# A nanobody against Cohnella dTMP kinase

A loop glutamine, able both to give and to accept hydrogen bonds, is the landmark of this site on dTMP kinase from Cohnella. Beside it lie helices bearing two tyrosines. All structures and binding effects described here come from prediction, not from laboratory measurement.

Target sequence: MTNGLLIAICGLDGAGKTTQIQLLDRWFKQNGERTLVTRQPTDYYRKDPRVRDYLDDGKCPDIKAIALLSAADRLWQMSAEIEPALREGVHVISDRYIFSSYSVFLARGLDYSYLQRLYGDIRMPDLTVFLDLEPEVSLQRVMSRDGKENMKYEERGSETFKKIRSNFYAVLPQDSLIVDASKRPEEIHSEIAQRLGQIREAGVMQR

Starting nanobody: EVQLVESGGGLVQAGGSLRLSCVASGITISGRQMAWYRQPPGNERDWVATINSLSLRYADSVKGRFTVSRDNAKNTLYLQMNSLEPEDTATYYCWDVDDDIWGQGTLVTVSS

Numbering is sequential along each chain and follows no antibody scheme. Each round is compared with the reference, the best design so far, which is initially the starting nanobody. Substitutions are always in the binder.

## The faces around the target's Y112 and Y169

Round 1 makes Q33V/W95L. Q33 in CDR1 hydrogen bonds to the backbone of the target's A170 and L172 and rests against its Q174, while W95 in CDR3 packs on the target's Y112. This binder is expected to bind far less avidly than the reference. No reliable pose emerges. Valine cannot make the amide's hydrogen bonds and leucine offers less surface than tryptophan, so either could be responsible.

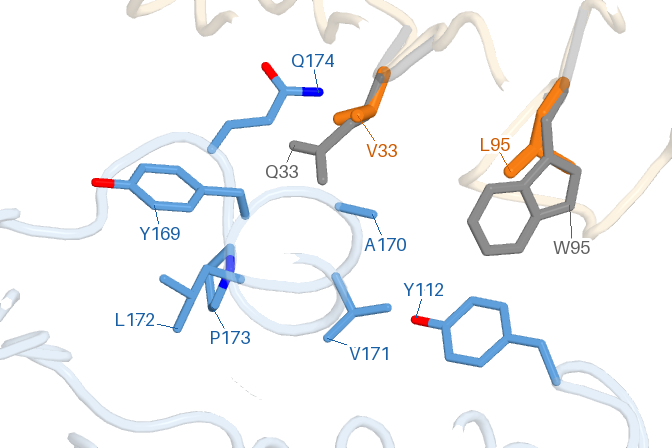
Q33V/W95L laid onto the reference pose near the target's Y112, A170, L172 and Q174, with old side chains gray, new ones orange and target residues blue. Dashes in these pictures mark polar contacts in a single prediction; some don't hold up in repeat predictions, and the text doesn't count them.

Round 2 makes V97W, at another CDR3 position touching the target's Y112. In its presence, predicted binding is sharply diminished. The binder has no dependable placement, perhaps because an indole is too large for the space valine fills.

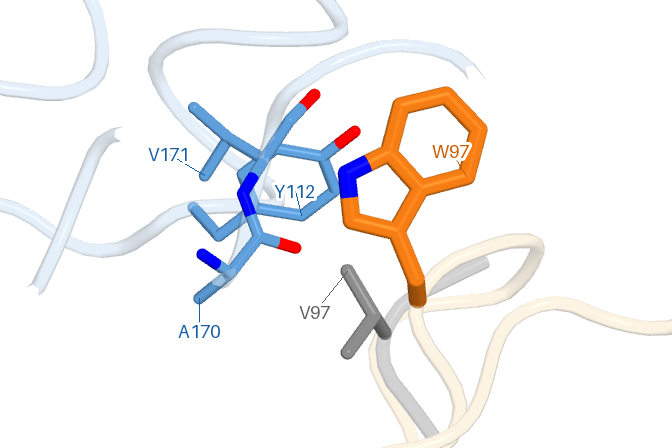
V97W with the target's Y112, A170 and V171.

Round 3 makes R57N/D100E. R57 in CDR2 lies against the target's Y169 and I178. D100 in CDR3 contacts the target's Y112 and S113, hydrogen bonding to the serine's side chain and backbone. This form is predicted to grip much less tightly, and its pose is uncertain. Asparagine may fall short of the hydrophobic surface, or glutamate may overshoot the serine.

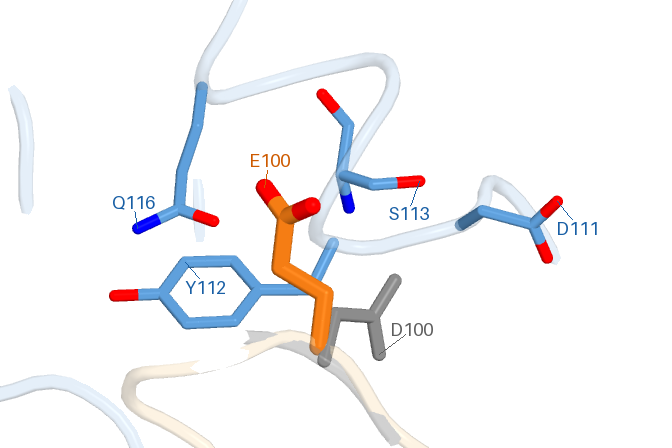
D100E with the target's D111, Y112, S113 and Q116.

## The target's Q174 loop and its flanks

Round 4 makes S53G/R57H in CDR2, where S53 hydrogen bonds to the target's Q174 and R57 covers its Y169 and I178. Modelled engagement remains about steady. G53 only grazes Q174, H57 keeps Y169 but not I178, and the binder's L54 loses the target's D175. The serine's hydrogen bond thus seems dispensable, unless the histidine ring compensates.

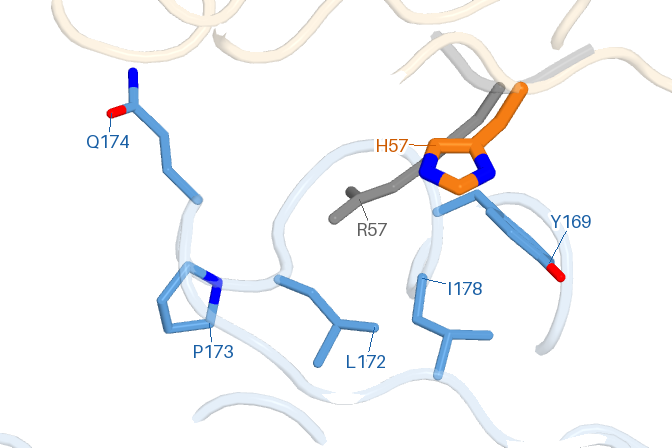
R57H with the target's Y169, L172 and I178.

Round 5 makes N52V/R57K, replacing a CDR2 asparagine that touches the target's Q174 and the arginine over its Y169 and I178. The pair is predicted to be highly detrimental to binding. No trustworthy complex forms. Branched valine might distort CDR2, and lysine lacks arginine's flat end for stacking, but their effects cannot be separated.

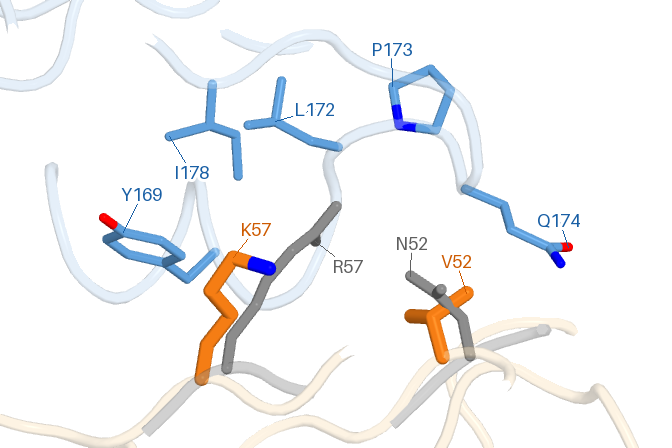
N52V/R57K with the target's Y169, Q174 and I178.

Round 6 makes R32T/V97F. R32 in CDR1 only brushes the target's Q174, whereas V97 sits against its Y112. Bearing these substitutions, the binder is expected to bind much less strongly, and it finds no settled pose. The resemblance to V97W suggests crowding at position 97, though R32T may contribute.

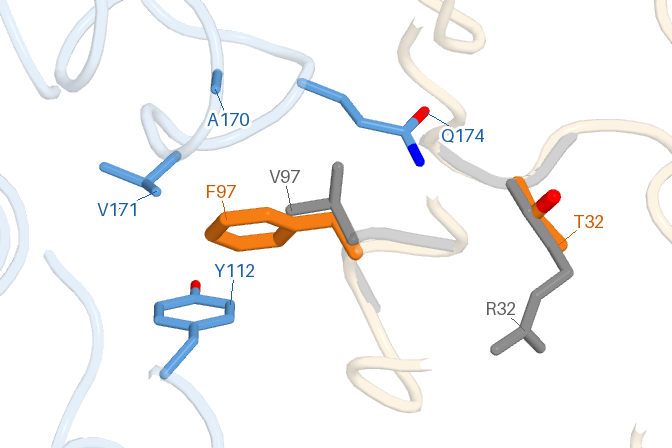
R32T/V97F laid onto the reference pose, with the target's Y112, A170, V171 and Q174.

Round 7 makes L54I, where the CDR2 leucine touches the target's Q174 and D175. By prediction, the variant should bind about as avidly as the reference. I54 retains only D175, suggesting that this position's contact with Q174 adds little.

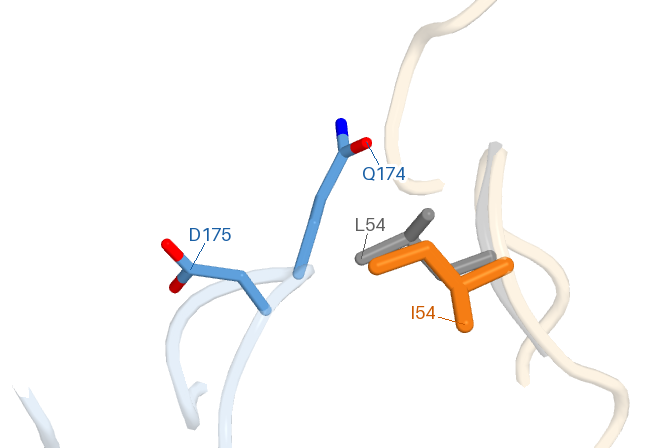
L54I with the target's Q174 and D175.

Round 8 makes D98E, at a CDR3 residue in faint contact with the target's Q116 and Q174. Modelled binding appears essentially unaffected. The longer side chain does reach Q174 with a hydrogen bond, but this may merely replace bonds to water.

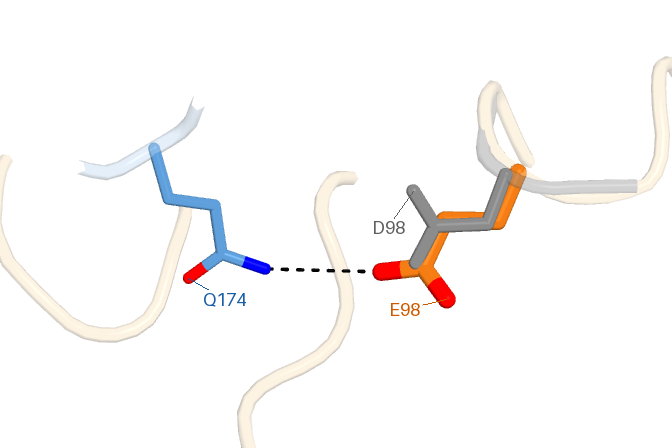
D98E with the target's Q174.

Round 9 makes R32L, replacing the arginine that skims the target's Q174. This form is predicted to grip about as tightly as the reference. Leucine is equally marginal to the interface, so the positive charge seems unnecessary.

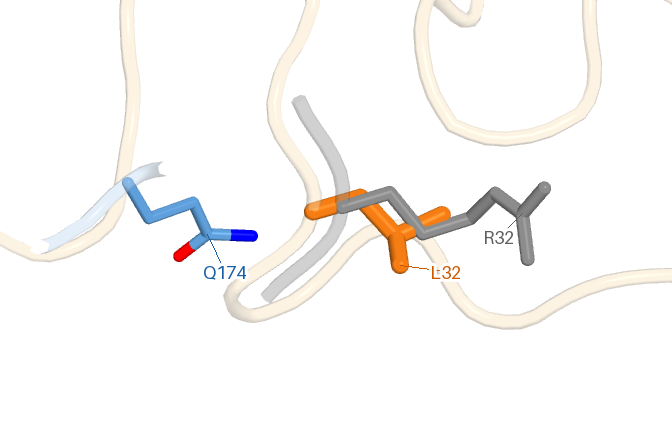
R32L with the target's Q174.

## The target's backbone sites and hydrophobic patch

Round 10 makes Q33Y, replacing the amide that bonds to the backbone of the target's A170 and L172. Predicted engagement fades severely, leaving no credible pose. A rigid ring probably cannot reproduce those bonds and may crowd the site. Q33V also removes the amide, so this loss could explain round 1 too.

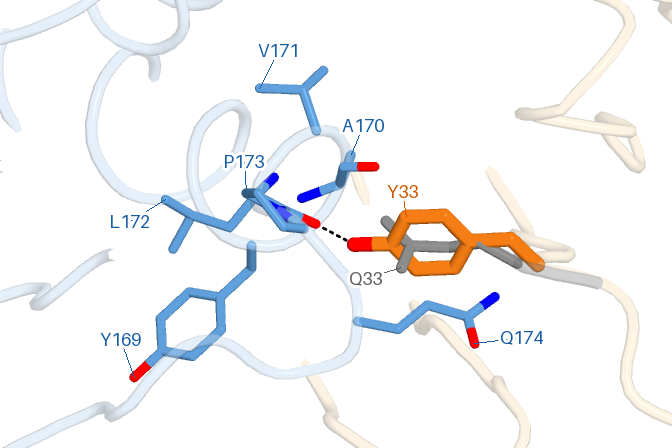
Q33Y with the target's A170, L172 and Q174.

Round 11 makes D100K, at the aspartate that meets the target's Y112 and S113. The substitution is expected to be strongly detrimental to binding, and the binder cannot be placed reliably. S113 lies near the start of a helix, where exposed backbone NH groups typically favor a short, negative acceptor. Lysine is long, positive and a donor.

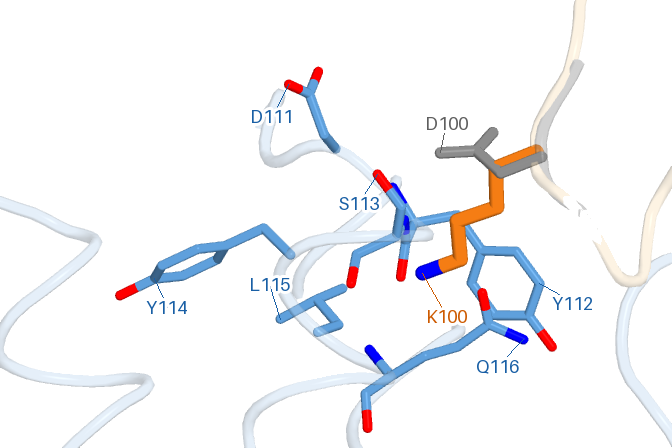
D100K laid onto the reference pose, with the target's D111, Y112, S113 and Q116.

Round 12 makes R57W, at the position over the target's Y169 and I178. Bearing this substitution, the binder is predicted to bind much more strongly, and it becomes the reference. W57 keeps both partners, and its broad indole probably covers them better than arginine does. Flat side chains seem to suit the patch: histidine is tolerated in its pair, while asparagine and lysine occur only in pairs that fare poorly.

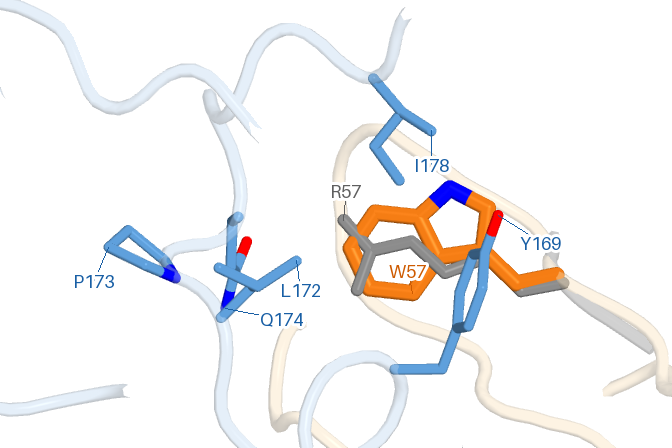
R57W with the target's Y169, L172 and I178.

## The polar edges at the target's D175, S113 and Q174

Round 13 adds T28D/L54Q to the R57W reference. T28 in CDR1 has no persistent target contact, and L54 touches the target's Q174 and D175. The variant is expected to bind more avidly, and both substitutions are carried forward. D28 still makes no steady contact, Q54 rests on D175, and the binder's D98 gains a backbone hydrogen bond to the target's Q116. Glutamine may suit an acidic neighbor better than leucine or isoleucine, but neither substitution can be credited alone.

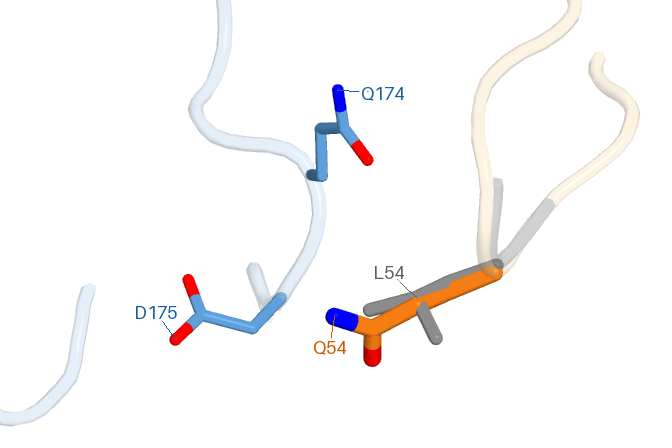
L54Q with the target's Q174 and D175.

Round 14 makes D100Q. In the current reference, D100 lies against the target's Y112 and S113 and hydrogen bonds to both backbones and the serine hydroxyl. With glutamine, predicted binding is greatly diminished and the pose becomes unreliable. Glutamate, lysine and glutamine are all longer than aspartate, so reach may matter as well as charge, although glutamate is tested only in a pair.

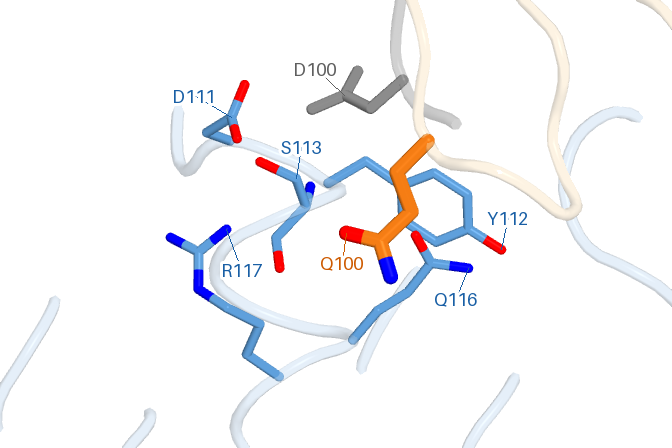
D100Q with the target's D111, Y112, S113 and Q116.

Round 15 makes S53P, where the serine now bonds to the target's Q174 through both backbone and side chain. This form is predicted to grip more tightly and becomes the reference. P53 packs against Q174, the binder's Q54 regains contact with that residue, and its S55 bonds to the Q174 backbone. In the framework, Y37 loses its hydrogen bond to the target's N167. Proline may hold CDR2 in a shape that fits the loop, a benefit flexible glycine would not offer.

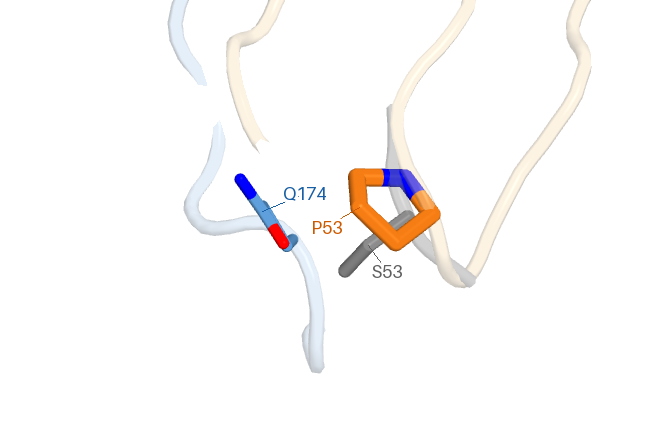
S53P with the target's Q174.

## The whole interface

The best design carries T28D/S53P/L54Q/R57W. It is predicted to bind far more strongly than the starting nanobody, with a confidently modelled interface.

Its sequence: EVQLVESGGGLVQAGGSLRLSCVASGIDISGRQMAWYRQPPGNERDWVATINPQSLWYADSVKGRFTVSRDNAKNTLYLQMNSLEPEDTATYYCWDVDDDIWGQGTLVTVSS

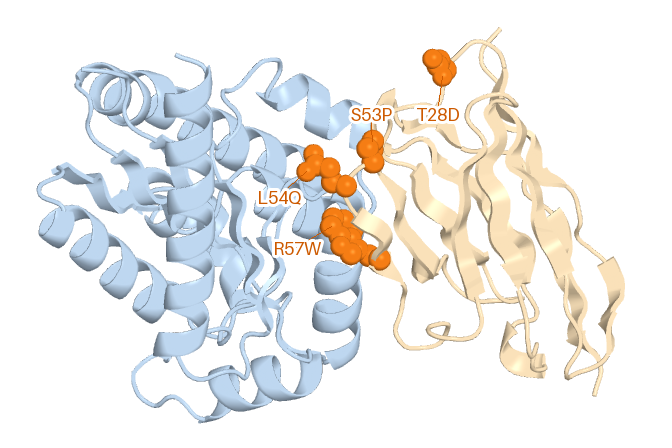
The final complex, with the target pale blue, the binder pale orange and side chains that differ from the start as orange spheres.

The predictions favor a broad aromatic at binder position 57, where tryptophan ends up covering the target's Y169, L172 and I178. They favor keeping the binder's Q33 for the backbone of A170 and L172, its D100 for Y112 and S113, and its compact V97 against Y112. Along the target's Q174 and D175, they favor proline at 53 and, less certainly, glutamine at 54, which is tested only with T28D.

The binder's W95 and N52 are changed only in pairs that fare poorly, so keeping them is the cautious choice. Its framework contacts are untested, including W47 on the target's S166 and Y169 and the salt bridges from E44 and D60 to the target's K163 and R165. Binder positions 32 and 98 each accept a substitution without predicted gain. The changes to avoid are aromatic bulk at 97, loss of the amide at 33 and longer side chains at 100.